Engineer: The target is a PepSY domain-containing protein from Stappiaceae, possibly just one domain of it: MTHSKTCRSVQTGLLASSILIGTGAVAIAQIQTGDTVGTSVSQIAHKLETSGYDIREIEVKNNRIEVDVLLDGTKLEIKVDPRSGEVIRVEID

The starting nanobody, numbered sequentially along its chain, is: QVQLVESGGGLVQAGGSLRLSCAASGSLAGIDFVGWYRQAPGKQRELVAAILRGGNILYADSVKGRFTLSRDNAKNTVYLQMNSLKPEDTAVYYCNVFHGTNYWGQGTQVTVSS

Predicted complex (target, then binder):
């Protein structure tokens, strides 16, 4: 029974409850399976934020890094292979 | 190119506090990721706290509520205020910056005695 190292966003003073002006439309993820995003937490965070994602949580597991994000109000989970740096899967949360 | 110098580590009794500082040679403006990692003997380096480009601050669950990460852009310095320290917090603490590539400080030892 192994526990992943989890880092979660903490509201520090005012963290933005990010108020997305919702459109009600299906959010379309810019990042797709097979895209290269990075092999470290810092590289992945950089790539996702510069692609418009708001990062809520990063979990490092033995075989993958899992990132919980928001895009246009939609919660997504992006799974990354830390060896290749490629996205394994993008799931609506 | 960024050089990072950590300071503020030392020996402290459980329940005590320390404040780590990381002075950067150059502006921290436009930095994509800045924060602290730690490595205890025999363990992998783990993220402690980081300020993301968008302004969100991540904390490891084990330090949440006890540690506070902040920065002073005018001084190009990042601070980690560590309160309610436990022996389990004993580690070498490394300042880390990502800007195109990762930059690391030399590390500062924190030892918490019971």
């Amino acid at each position: 029974m192994t526990h992943s190292k989890t880092c979660r966003s903490v509201q520090t003073g005012l963290l933005a409850s990010s108020i997305l002006i919702g459109t009600g439309a299906v959010a379309i993820a810019q990042i797709q399976t097979g895209d290269t995003v990075g092999t470290s937490v810092s590289q992945i965070a950089h790539k996702l934020e510069t692609s418009g994602y708001d990062i809520r949580e990063i979990e490092v597991k033995n075989n993958r890094i899992e990132v919980d994000v928001l895009l246009d109000g939609t919660k997504l989970e992006i799974k990354v292979d830390p060896r290749s740096g490629e996205v394994i899967r993008v799931e609506i949360d | 190119q960024v050089q990072l110098v950590e300071s503020g580590g030392g020996l402290v009794q459980a329940g005590g506090s320390l404040r780590l500082s990381c002075a950067a040679s150059g502006s921290l403006a436009g930095i994509d990721f800045v924060g602290w990692y730690r490595q205890a003997p025999g363990k992998q380096r783990e993220l402690v706290a980081a300020i993301l480009r968008g302004g969100n601050i991540l904390y490891a669950d084990s330090v949440k509520g006890r540690f506070t990460l902040s920065r002073d852009n005018a001084k190009n310095t990042v601070y980690l205020q560590m309160n309610s320290l436990k022996p389990e917090d004993t580690a070498v603490y490394y300042c880390n910056v990502f800007h195109g590539t990762n930059y690391w400080g030399q590390g500062t030892q924190v030892t918490v005695s019971s």

Analyst: Nothing here has been made or tested, so every structure and binding effect is a prediction.

Engineer: What does L52I+Y59D do in the binder's CDR2?

Analyst: It is predicted to weaken binding, and the starting design remains the incumbent. Leu52 rests against the target's Glu49 and Ile55, while Tyr59 touches target Val10 and shares a backbone hydrogen bond with Arg8. The variant has no reliable pose. A reshaped side chain at 52 or the lost ring at 59 could be responsible.

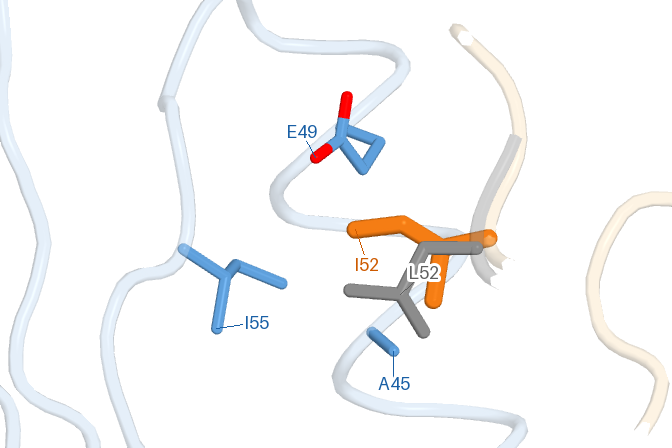
L52I beside target Ala45, Glu49 and Ile55, with the old side chain gray, the new one orange and target residues blue. Here and below, any dashes link polar atoms that lie close in one sampled model; a bond that most other predictions lack is treated as absent in the text.

Engineer: How about D32S+N102Y, in CDR1 and CDR3?

Analyst: Computed binding goes down, so neither is kept. The binder's Asp32 touches and hydrogen-bonds to target His46, and its Asn102 hydrogen-bonds to target Ser42, both on a helix. Both replacements offer hydroxyls, but tyrosine's sits beyond a bulky ring and may overshoot. Without a dependable pose, that is only a guess.

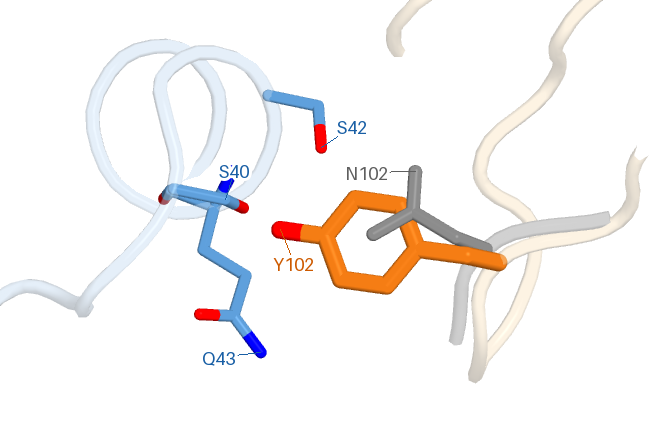
N102Y, overlaid on the earlier pose, with target Ser40, Ser42 and Gln43.

Engineer: And G54S, in CDR2?

Analyst: This is predicted to strengthen binding greatly, and it becomes the incumbent. Gly54 can hydrogen-bond to the target's Glu49 only through its backbone. Serine keeps that bond and adds one from its side chain. A small hydroxyl donor suits a carboxylate, which plausibly explains the gain.

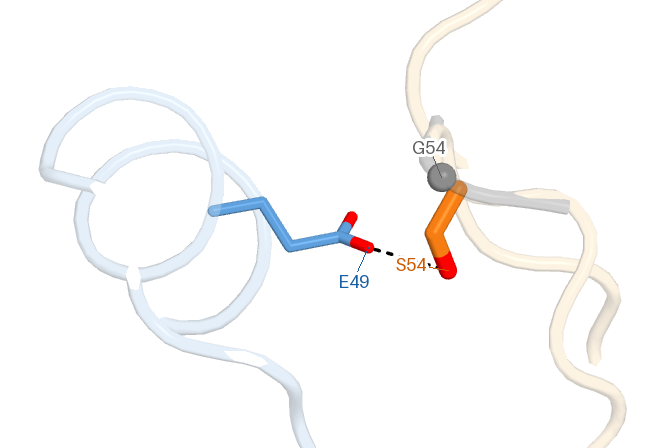
G54S next to target Glu49.

Engineer: What happens with D32S+N102D?

Analyst: The design ranks higher, and both substitutions carry forward. Ser32 touches and hydrogen-bonds to target His46, as aspartate does. Where Asn102 bonds to target Ser42, Asp102 also reaches Ser40, fitting a carboxylate's ability to accept bonds from neighboring serines. The two share the credit, although Ser32's presence here suggests that tyrosine was the trouble in D32S+N102Y.

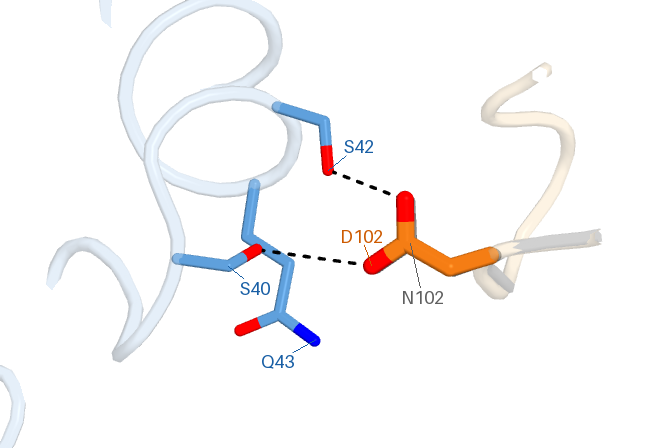
N102D with target Ser40, Ser42 and Gln43, the old binder overlaid on the new pose.

Engineer: What about N56R+F98L, in CDR2 and CDR3?

Analyst: Computed binding goes up, giving a new incumbent. The binder's Asn56 hydrogen-bonds to Asp54 on a target strand, whereas arginine forms a salt bridge there and bonds to the backbone of Ile55. Leu98 covers the same target residues as Phe98: Ser42, Gln43 and His46. Target Glu57 also gains a contact with binder Leu58, though binder Asp61 now brings a like charge near it. The salt bridge is an appealing explanation, but the pair does not isolate it.

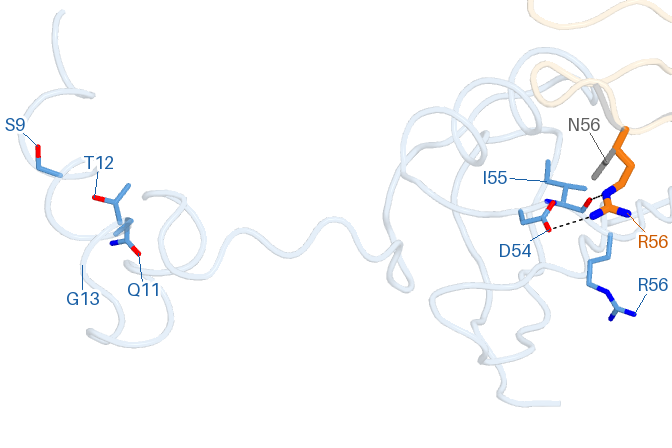
N56R with nearby target residues, including Asp54, Ile55 and Arg56.

Engineer: How does L52Y+L98V compare?

Analyst: It ranks far lower, and the incumbent stays. The binder's Leu52 lies against target Ile55, and its Leu98 against the helix. Tyrosine may crowd the first site, while the shorter valine may fall short at the second. The variant cannot be placed with confidence, so both ideas are inferences.

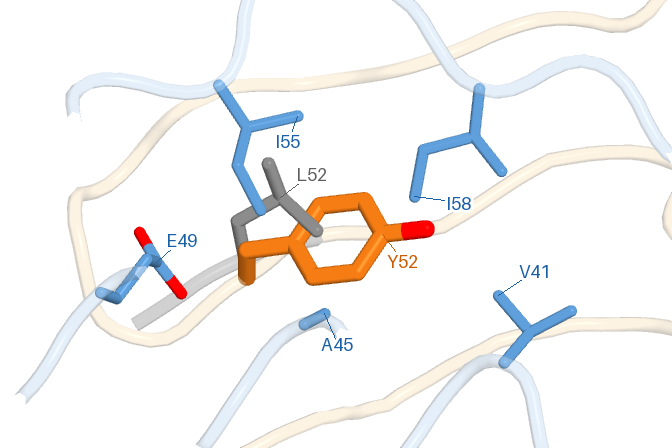
L52Y, overlaid on the earlier pose, among target Val41, Ala45, Glu49, Ile55 and Ile58.

Engineer: What comes of L58I+N96R, in CDR2 and CDR3?

Analyst: The pair is predicted to destabilize the complex severely and is dropped. The binder's Leu58 contacts Glu57 and Ile58 on the target strand, while its Asn96 only grazes target Ser42. Isoleucine branches closer to the backbone, and arginine adds length and charge where room may be limited. No trustworthy pose emerges to show which matters.

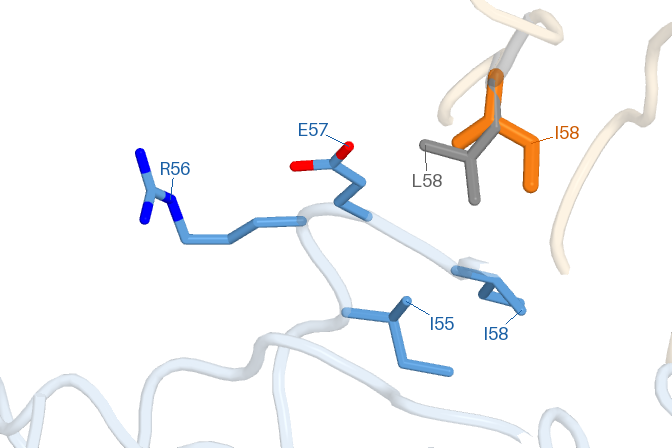
L58I, overlaid on the earlier pose, beside target Ile55, Arg56, Glu57 and Ile58.

Engineer: And F33M+R56Y, in CDR1 and CDR2?

Analyst: Computed binding goes down sharply, leaving the incumbent in place. The binder's Phe33 sits against target Val41, Ser42 and Ala45, and flexible methionine may cover them less well than a flat ring. Tyrosine at 56 also lacks the charge for the salt bridge to target Asp54. The variant's pose is too uncertain to apportion the loss.

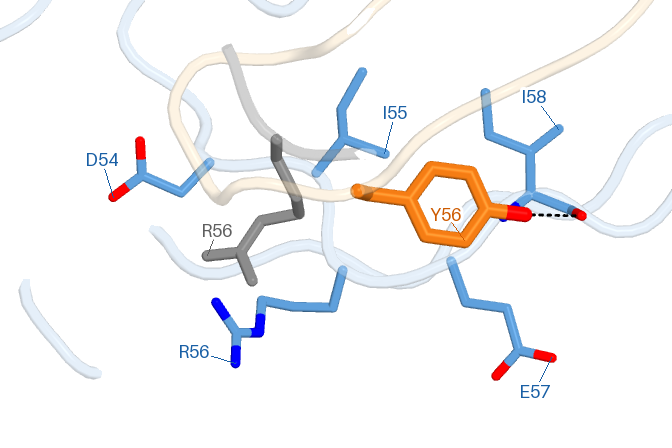
R56Y near the target residues from Asp54 to Ile58.

Engineer: What is the effect of F33I+L98R?

Analyst: This design ranks much lower and is set aside. Both binder positions normally lay nonpolar side chains against the target helix, on either side of Ser42. Isoleucine removes the ring at 33, and arginine may partly bury a charge at 98. With no credible pose, I cannot separate those possibilities.

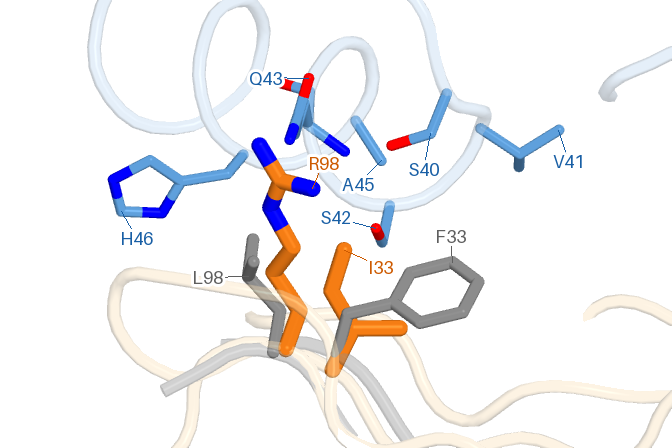
F33I and L98R, overlaid on the earlier pose, along the target stretch from Ser40 to His46.

Engineer: How does S32T+S54D fare?

Analyst: It is predicted to weaken binding substantially, so the incumbent keeps both serines. Thr32 still touches target His46 but loses the hydrogen bond. The binder's new Asp54 keeps the backbone bond to target Glu49, loses the side-chain bond, and puts negative charge near the target's Glu49 and Asp54. Repulsion and lost bonds probably both contribute. Binder Leu58 also leaves target Glu57, while framework residues Tyr37 and Leu47 pick up contacts with target Val41 and Ile58, respectively.

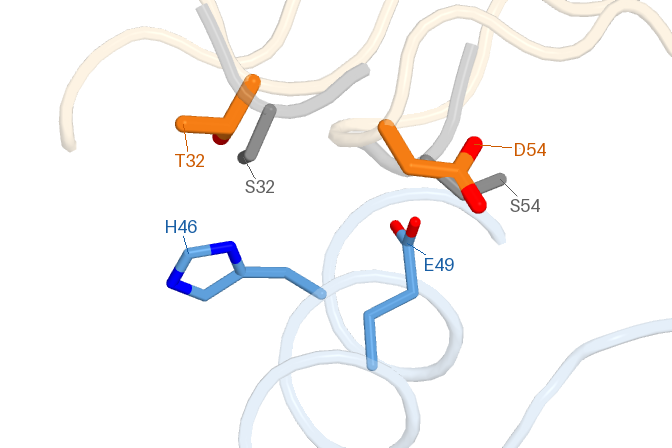
S32T and S54D with target His46 and Glu49.

Engineer: What about L98Y?

Analyst: Computed binding is essentially unchanged, and the incumbent retains leucine. Tyr98 covers the same target residues, Ser42, Gln43 and His46. This patch apparently accommodates an aromatic ring, consistent with the original phenylalanine, but gives no evident reward for the extra size or hydroxyl.

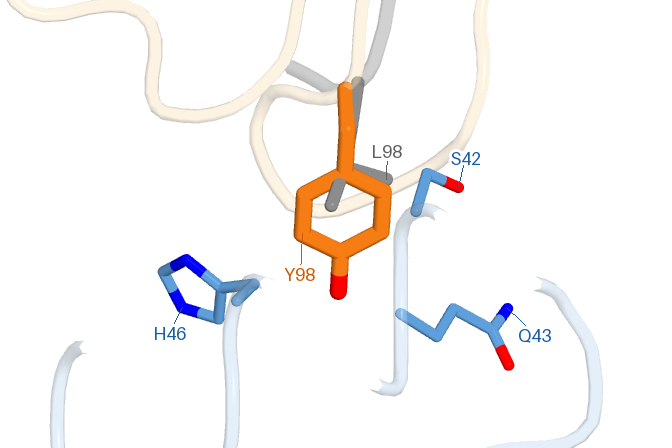
L98Y against target Ser42, Gln43 and His46.

Engineer: And D102L?

Analyst: That is predicted to destabilize the complex markedly, so aspartate stays. Leucine cannot make Asp102's hydrogen bonds to target Ser40 and Ser42, and leans against Gln43 instead. Binder Leu98 loses its own contact with Gln43, while binder Leu52 gains one with target Glu49. Nonpolar contact seems a poor exchange for bonding to the two serines.

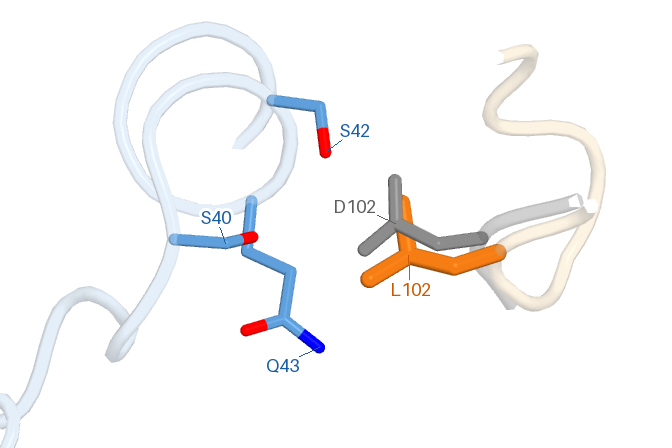
D102L near target Ser40, Ser42 and Gln43.

Engineer: What does L98I do?

Analyst: It ranks far below the incumbent and is not kept. Ile98 still meets target Ser42 and His46 but misses Gln43. The interface also shifts: binder Tyr37 gains hydrogen bonds to target Ser42, while binder Arg53 and Leu58 lose target Thr50 and Glu57, respectively. Isoleucine, like valine, branches at the beta carbon, which leucine, phenylalanine and tyrosine do not. That shape may sit badly against this helix.

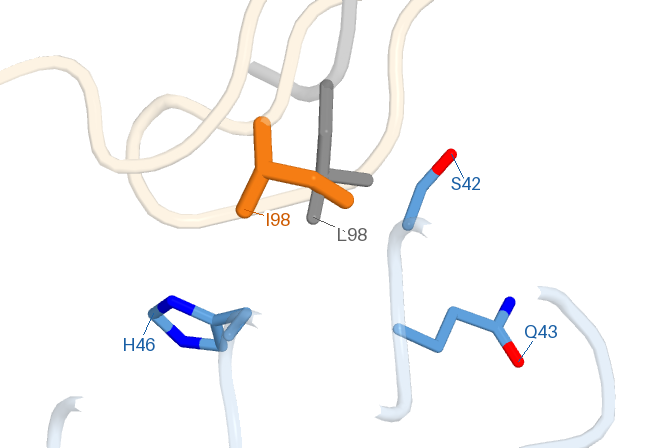
L98I beside target Ser42, Gln43 and His46.

Engineer: How about R56Y by itself?

Analyst: Computed binding goes down steeply, and the incumbent holds. The binder loses both its salt bridge to target Asp54 and its bond to the Ile55 backbone, with tyrosine resting against the target's own Arg56 instead. New contacts from binder Leu52 to target Glu49 and binder Leu58 to target Ile55 do not compensate. The position appears to need polar bonding to the strand, and this substitution could by itself account for the F33M+R56Y result.

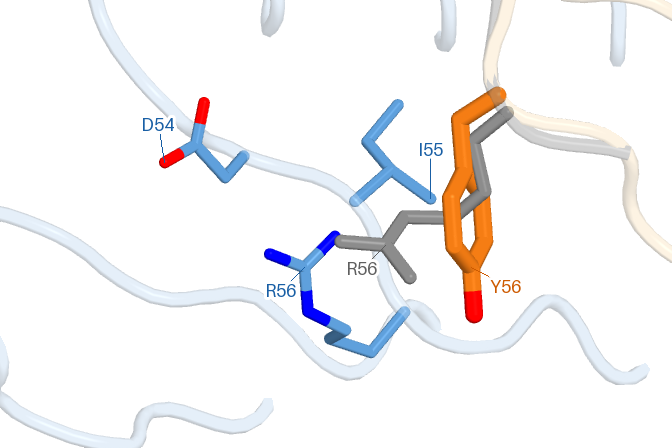
R56Y with the target's Asp54, Ile55 and Arg56.

Engineer: What happens with S32G+L98I?

Analyst: The pair is predicted to weaken binding heavily and is not carried forward. Glycine removes the side chain that bonds to target His46, and isoleucine reshapes the neighboring contact. No reliable pose results. Since L98I alone already ranks far lower, glycine's own cost is unclear.

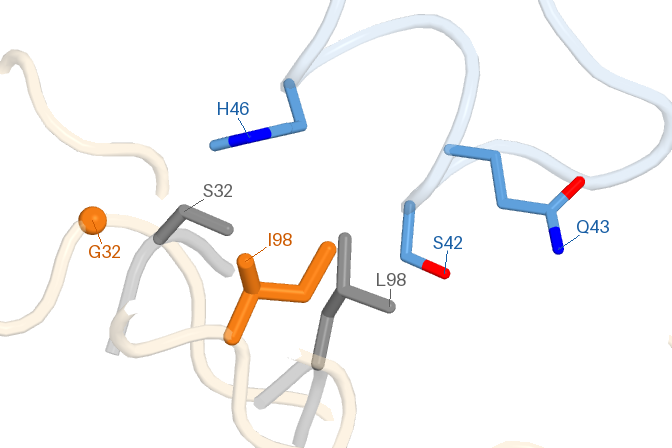
S32G and L98I near target Ser42, Gln43 and His46.

Engineer: And F33H?

Analyst: It ranks far lower, so phenylalanine stays. Histidine is still a flat ring, but smaller and more polar, and the complex has no convincing pose. Phe33's partners include the target's nonpolar Val41 and Ala45, so I infer that the site prefers a large hydrophobic ring.

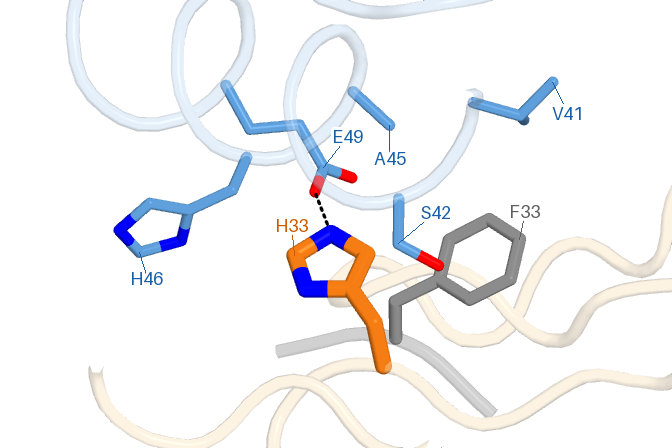
F33H among target Val41, Ser42, Ala45, His46 and Glu49.

Engineer: Which design is best overall?

Analyst: The one carrying D32S+G54S+N56R+F98L+N102D, which ranks far above the start and has a confidently predicted interface: QVQLVESGGGLVQAGGSLRLSCAASGSLAGISFVGWYRQAPGKQRELVAAILRSGRILYADSVKGRFTLSRDNAKNTVYLQMNSLKPEDTAVYYCNVLHGTDYWGQGTQVTVSS

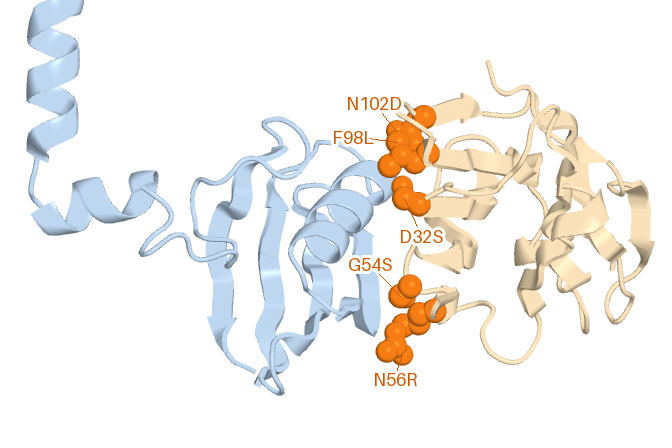
The whole final complex, with the target pale blue, the binder pale orange and side chains that differ from the start as orange spheres.

Engineer: What does this target want from a binder?

Analyst: The predictions favor hydrophobic cover on its helix and adjoining strand, bordered by well-matched polar groups. Binder position 33 appears to want phenylalanine over target Val41 and Ala45, and 98 takes leucine or tyrosine across Ser42, Gln43 and His46. Binder leucines 52 and 58 meet target Ile55 and Ile58, although their replacements appear only in pairs, so their requirements are less certain.

For the polar contacts, the predictions favor a small donor at binder 54 for target Glu49, arginine at 56 for target Asp54, and aspartate at 102 for target Ser40 and Ser42. Serine at 32 supplies a bond to target His46. They argue against histidine at 33, beta branching at 98, tyrosine at 56 and leucine at 102, and probably against negative charge at 54, where the target is already acidic.